# A nanobody interface on an HPr domain

## The surface under the binder

The binder covers a patch where a short, methionine-bearing helix lies beside a β-strand, with a loop at the rim. This surface belongs to an HPr domain-containing protein from unclassified Candidatus Omnitrophota, and the sequence shown may be one domain of it. The binder is a nanobody, whose variable loops are called CDR1, CDR2 and CDR3. All complexes described here are computed models, and the binding outcomes drawn from them are predictions, not measurements.

Target sequence: MPIIKKKMIVKNKQGLHARPAAVFVQIANKFDARITVSCGKEQVNGKSIMGILMLGAEKESSIVIETDGEDAQLAMAELEKIVTKEEGL

Starting nanobody: QVQLVESGGGLAQAGGSLRLSCAASGRFSELKVAAWFRQPPGKEREFVAAGNLRGGNTYYADSVKGRFTISRDNAKNTVYLQMNSLKPEDTAVYYCAANTNLFGLGSSEFEYWGQGTQVTVSS

Here is the predicted structure of the unmutated complex.
Amino acid sequence: MPIIKKKMIVKNKQGLHARPAAVFVQIANKFDARITVSCGKEQVNGKSIMGILMLGAEKESSIVIETDGEDAQLAMAELEKIVTKEEGL
Amino acid sequence: QVQLVESGGGLAQAGGSLRLSCAASGRFSELKVAAWFRQPPGKEREFVAAGNLRGGNTYYADSVKGRFTISRDNAKNTVYLQMNSLKPEDTAVYYCAANTNLFGLGSSEFEYWGQGTQVTVSS
């Protein structure tokens, strides 16, 4: 099964902090795929609220999401919506 | 290559305060995350608080949010847990933990652990 890796710019006005981070992790945990989020040289487990908050990706930061598993394509699509949506939740 | 030693535990009254310290020896500058865990009597170890040592990001368990504050003093290579409005439910052995990366942050995945310090809160 292919590993999906996609670079994107954080467009959410709050970045991956607070509520957007919680929503990201909540959605990520609905999928079986392994999910990794990278920003710069740092890499975190995308299903870990502590990881996502410690990463702390700001608006306009470049991140890479990697999804690996049978539902990897669906996971990527949903997570990209959260990251690239310009309005807050 | 890092040793962690907790201090500041003891006996407190409900509603009181304590400040725990976690002194790191060795290469403190290699650490990226510090965290506090606790093990209440007869229960599994549970997460309390974490902080990014390179930035200001923090995260707290719901049960302590608003009452506990994690902080650090880089000059002293020390991480703190300020515990206010203590409750009997906060009684536990408190552990300091630290990591050199942001990936493995589950309770069983931290690289370095202290020996623990007992906190007892009486009603």

Numbering is sequential along each chain and follows no antibody scheme. At the outset, binder F47, A50, Y59 and L105 surround target M50, while binder V33, L102 and L105 meet target M54. Binder N52 and N57 hydrogen-bond to the helix backbone. Along the strand, binder K32 forms a salt bridge with target E42, and binder F103 pairs its backbone with that of target Q43. Each variant carries swaps in the binder and is compared with the working design, the best sequence up to that point.

## The helix and its adjoining loop

The first variant combines K to Y at position 32, G to I at position 51 and N to Y at position 57, and is expected to weaken binding. It removes the charge facing target E42 and the amide bonded to the backbone of target L53, while adding bulk near target M54. The model cannot place this binder reliably, so no single swap can be blamed. The starting sequence remains the working design.

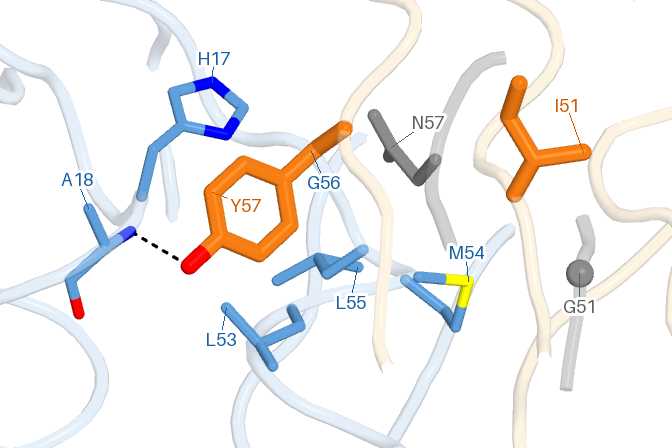
N to Y at position 57 and G to I at position 51 are shown near target H17 and L53 to G56, with old side chains gray, new ones orange and target residues blue. Each close-up shows one of several predicted models, with close polar atoms joined by dashes; the text counts only contacts that most of the models share.

The binder bearing V to I at position 33 and L to F at position 102 is predicted to stick less well than the working design. Both original residues touch target M54, and binder L102 also reaches target E42, V44 and L55. Enlarging both may crowd the space between helix and strand, although no dependable pose confirms this. The pair is dropped.

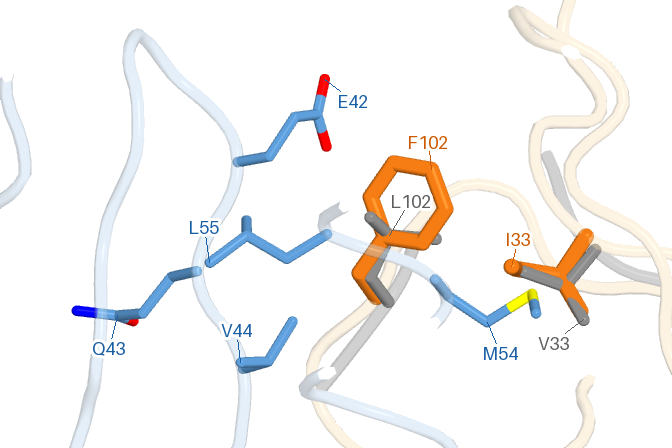
L to F at position 102 and V to I at position 33 appear with target E42, V44, M54 and L55.

On its own, N to L at position 57 leaves the predicted hold on the target looser. A leucine side chain cannot replace the hydrogen bond to the backbone of target L53, and in this background it seems to offer too little in return. Its own contacts are uncertain, and the working design stands.

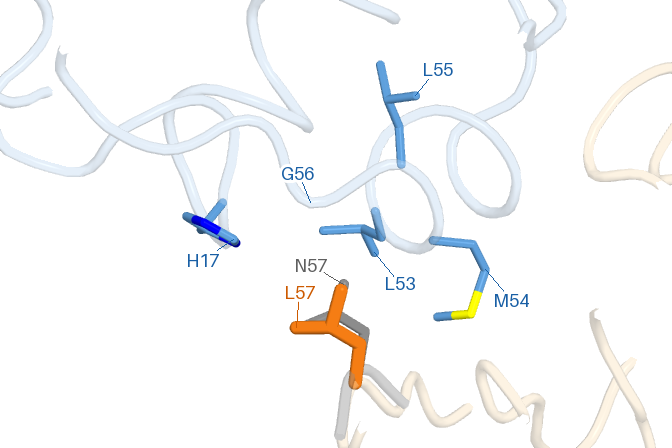
N to L at position 57 is drawn beside target H17, L53 and M54.

After G to R at position 55, the modelled interface is plausibly more stable. The glycine makes no lasting contact, whereas the arginine just reaches target L55 and G56, where the helix ends. A long side chain may usefully extend the rim, though so light a touch explains little. The swap is carried forward.

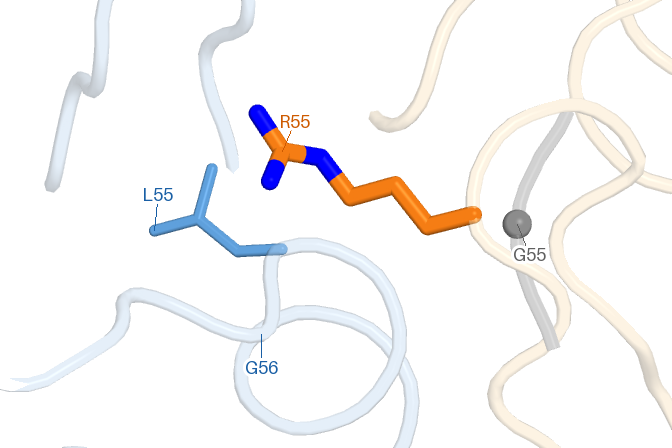
G to R at position 55 is shown with target L55 and G56.

## The helix face and the strand edge

Together, A to V at position 50, Y to I at position 59 and F to H at position 103 are predicted to be strongly affinity-reducing. Binder Y59 spreads across target I49, M50 and L53, binder F103 covers target Q43 to N45, and binder A50 grazes the methionines. No trustworthy pose emerges. Losing the broad tyrosine ring may uncover the helix, but the bulkier valine or more polar histidine could also contribute. None is kept.

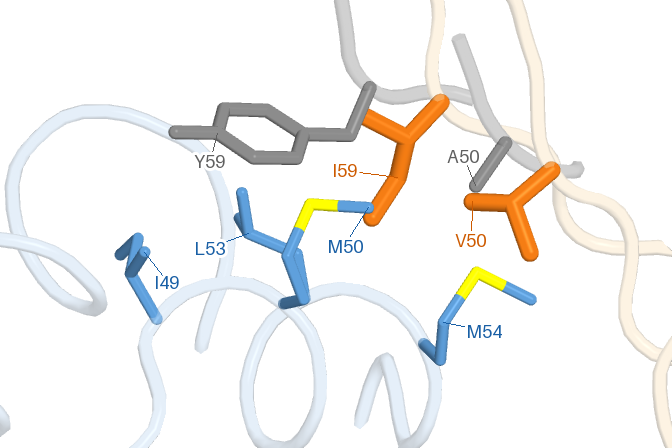
Y to I at position 59 and A to V at position 50 appear with target I49, M50, L53 and M54.

A variant with R to E at position 55, Y to V at position 59, F to N at position 103 and L to I at position 105 is expected to weaken binding greatly. It gives up aromatic cover on both helix and strand, reverses a rim charge and reshapes the side chain lying against target M50 and M54. Lost nonpolar contact is a likely cause, but the binder's placement is unresolved. The variant is set aside.

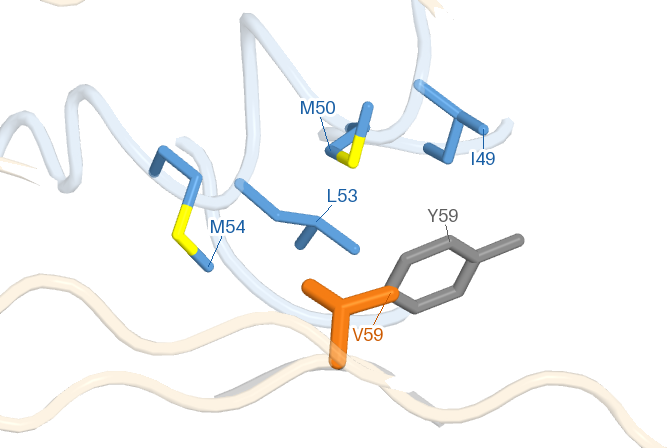
Y to V at position 59 is drawn with target I49, M50, L53 and M54.

With N to H at position 52, Y to I at position 59 and L to R at position 105, the binder is predicted to stick less well than the working design. These swaps replace the amide bonded to the backbone of target M54, remove the tyrosine ring and put a charge where leucine meets the methionines. Any of them could be costly, and without a reliable complex their effects remain conjecture. The working design is unchanged.

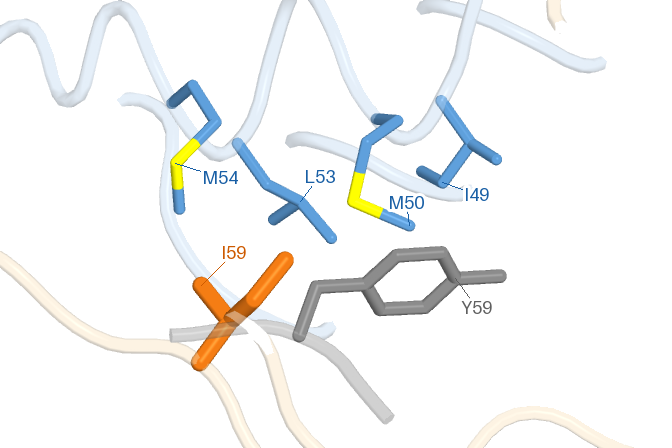
Y to I at position 59 is shown beside target I49, M50, L53 and M54.

Pairing N to L at position 57 with F to L at position 103 leaves the predicted hold tighter. Binder L57 trades hydrogen bonds to the backbone of target L53 and M54 for nonpolar contact with M54. Binder L103 keeps target Q43 and V44 but gives up N45. Binder R55 now bonds to the backbone of target L55 and rests against target G56, while binder V33, L102 and L105 each lose some helix contact.

Both swaps enter the working design. Since leucine at position 57 fares worse alone in the starting sequence, either its value depends on its neighbours or the swap at position 103 outweighs its cost.

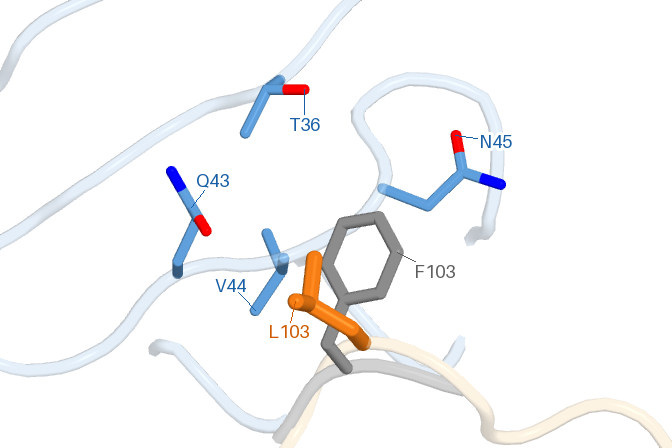
F to L at position 103 appears with target T36, Q43, V44 and N45.

## The CDR2 and CDR3 periphery

With R to K at position 54, G to P at position 56, G to N at position 104 and S to E at position 107, the modelled interface is plausibly more stable. None of the new residues touches the target consistently, and of the old ones only binder R54 brushes target E42, so direct contacts do not explain the result.

Elsewhere, binder V33 regains target M54, binder L57 reaches target G56, and binder L103 forms a backbone hydrogen bond with target Q43. Replacing flexible glycines may help settle the loops, though no swap is tested separately. All four are retained.

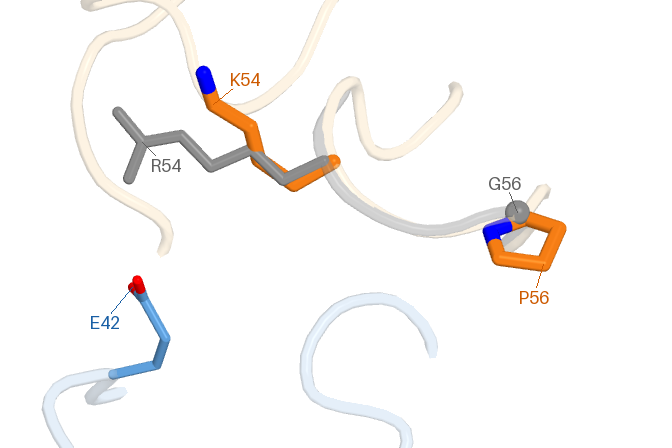
R to K at position 54 and G to P at position 56 are drawn with target E42.

The swap of L to S at position 57 is predicted to be affinity-reducing. Serine still meets target M54 but no longer reaches target G56. The working design's salt bridge from binder R55 to target E58 also disappears, as does the backbone bond from binder L103 to target Q43. In this background the larger leucine appears to support the surrounding contacts, and it stays.

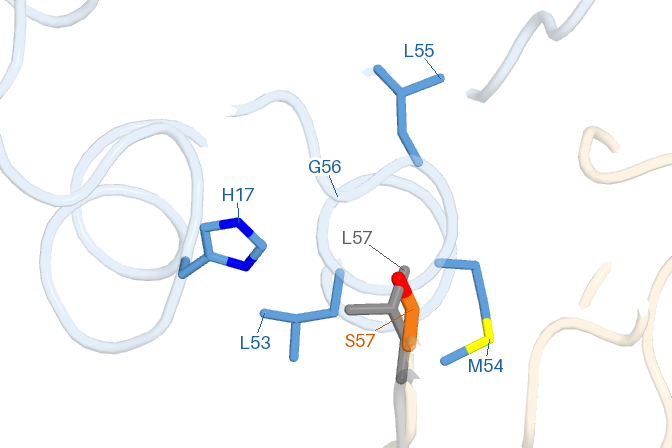
L to S at position 57 is shown among target H17, L53, M54, L55 and G56.

## CDR3 between strand and helix

Changing L to N at position 102 is expected to weaken binding sharply. The leucine spans target E42, V44 and M54, linking strand and helix. Asparagine is similar in size but polar, and burying an amide without hydrogen-bond partners is costly. This probably accounts for the loss, although the variant has no convincing pose of its own. Leucine is retained.

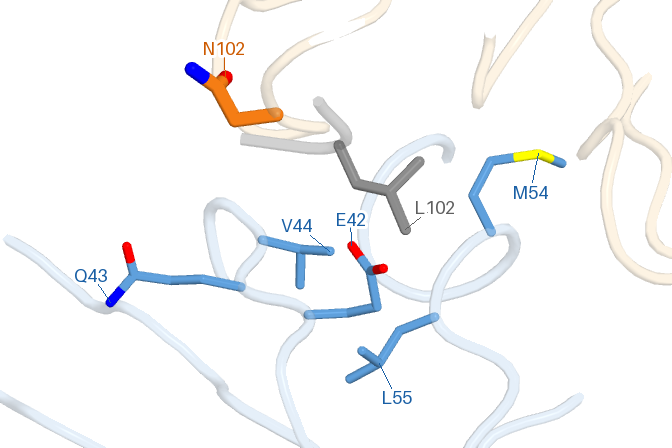
L to N at position 102 is laid onto the earlier design's pose, beside target E42, V44 and M54.

The binder bearing R to P at position 55 and L to E at position 103 is predicted to stick far less well than the working design. Proline loses the arginine's hydrogen bonds to the backbone of target L55 and G56, along with its salt bridge to target E58. Glutamate still touches target Q43 but loses the backbone bond and the contact with target V44. Binder V33 also leaves target M54. Disturbing both flanks at once may explain the size of the effect, and neither swap is kept.

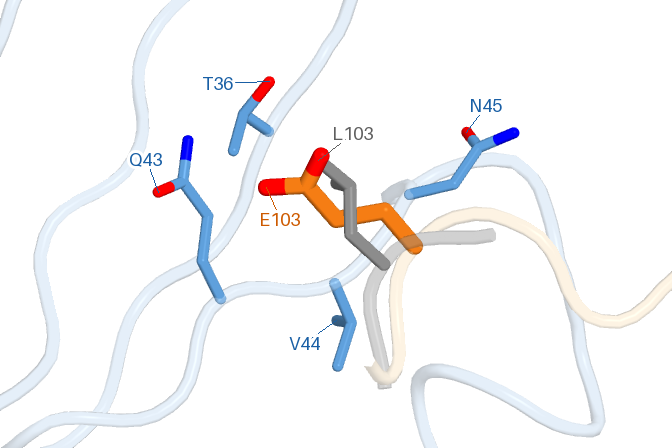
L to E at position 103 appears with target T36, Q43, V44 and N45.

The swap of L to Y at position 105 leaves the predicted hold much looser. Leucine lies against target M50, whereas tyrosine finds no stable contact, and binder L57 slips away from target G56. The larger, rigid ring seems poorly matched to this site. The working design keeps leucine.

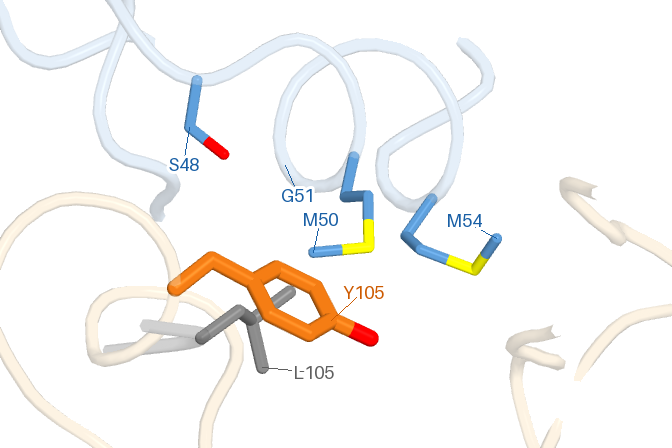
L to Y at position 105 is drawn with target S48, M50, G51 and M54.

## Around the target methionines

After E to S at position 30, V to I at position 33 and G to E at position 106, the modelled interface is plausibly more stable. Valine meets only target M54, while isoleucine, one carbon larger, also reaches target M50. Binder positions 30 and 106 make no persistent contact before or after. The added packing is the most visible explanation, but it is not isolated, and the same isoleucine fares worse in the earlier variant with binder F102. All three swaps are carried forward.

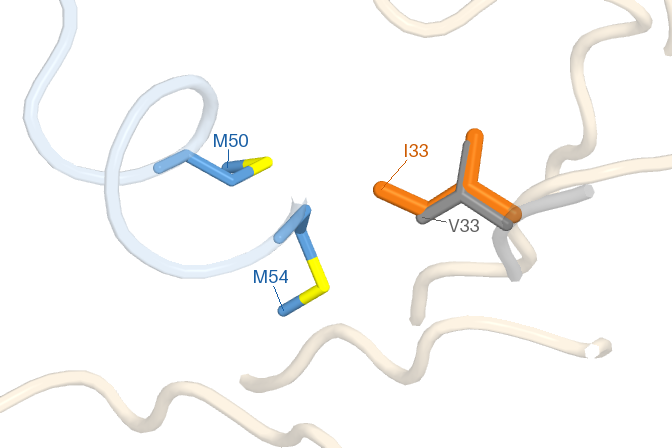
V to I at position 33 is shown with target M50 and M54.

The combination of L to I at position 57, L to I at position 103 and L to W at position 105 is predicted to be strongly affinity-reducing. Binder I103 preserves the strand contacts, while binder I57 loses target G56. Tryptophan touches more of the helix than leucine does, reaching target M50, G51 and M54. However, binder I33 and A50 both lose target M50, and binder Y59 loses target I49. The large ring may gain its contacts by displacing its neighbours. The variant is discarded.

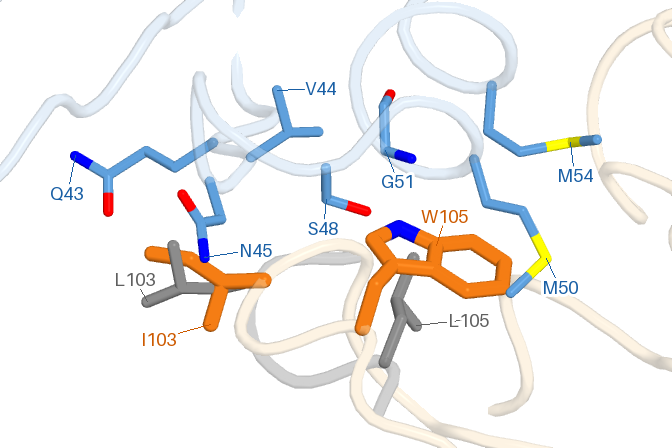
L to I at position 103 and L to W at position 105 appear with target Q43, V44, M50, G51 and M54.

Changing G to Y at position 51 is expected to weaken binding. The glycine only skims target M54, and the tyrosine makes no regular contact at all. Binder I33 and A50 again lose target M50, and binder L57 loses target G56, suggesting that bulk here shifts the base of CDR2. Glycine stays.

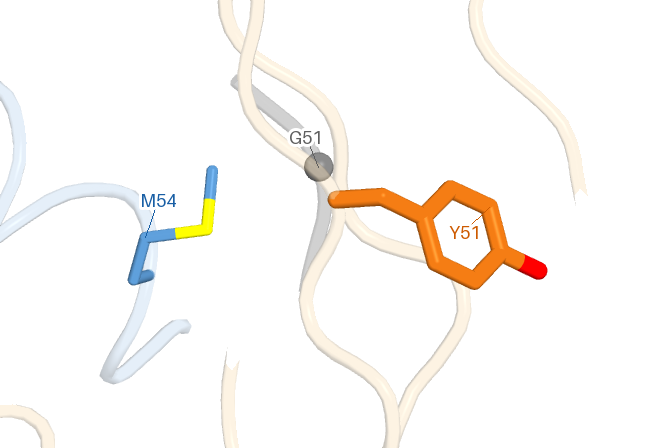
G to Y at position 51 is drawn with target M54.

## The assembled interface

The best design overall is the working design completed by the swaps at positions 30, 33 and 106. It also carries K54, R55, P56, L57, L103, N104 and E107. Its interface is modelled with confidence, and it is predicted to bind far better than the starting nanobody.

Final nanobody: QVQLVESGGGLAQAGGSLRLSCAASGRFSSLKIAAWFRQPPGKEREFVAAGNLKRPLTYYADSVKGRFTISRDNAKNTVYLQMNSLKPEDTAVYYCAANTNLLNLEESEFEYWGQGTQVTVSS

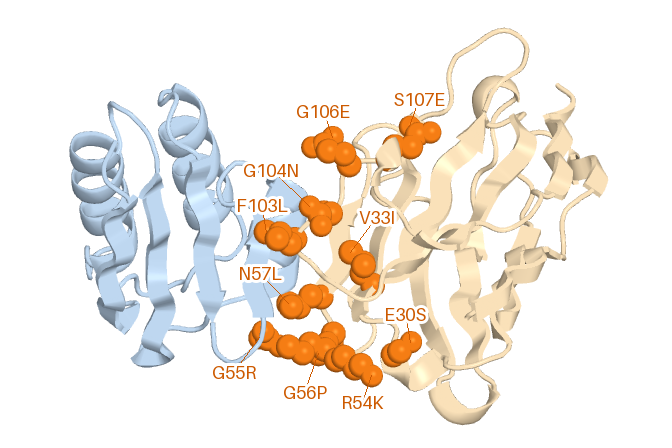
The whole final complex shows the target in pale blue and the binder in pale orange, with side chains that differ from the start as orange spheres.

The predictions favor a closely fitted nonpolar surface around target M50 and M54, supplied by binder I33, F47, A50, L57, Y59, L102 and L105. Single swaps support leucine at positions 102 and 105, and at position 57 in the later background. The case for an aromatic ring at position 59 is consistent but rests on combined swaps.

Along the strand, the models favor a nonpolar residue at binder position 103 that covers target V44 and pairs its backbone with target Q43. Polar contacts frame this core: binder K32 pairs with target E42, binder N52 bonds to the backbone of target M54, and the long, positive binder R55 reaches the helix end and target E58.

The predictions disfavor polar or charged replacements for the core leucines and large rings at binder positions 51 and 105. They favor added bulk only where the neighbouring contacts survive it.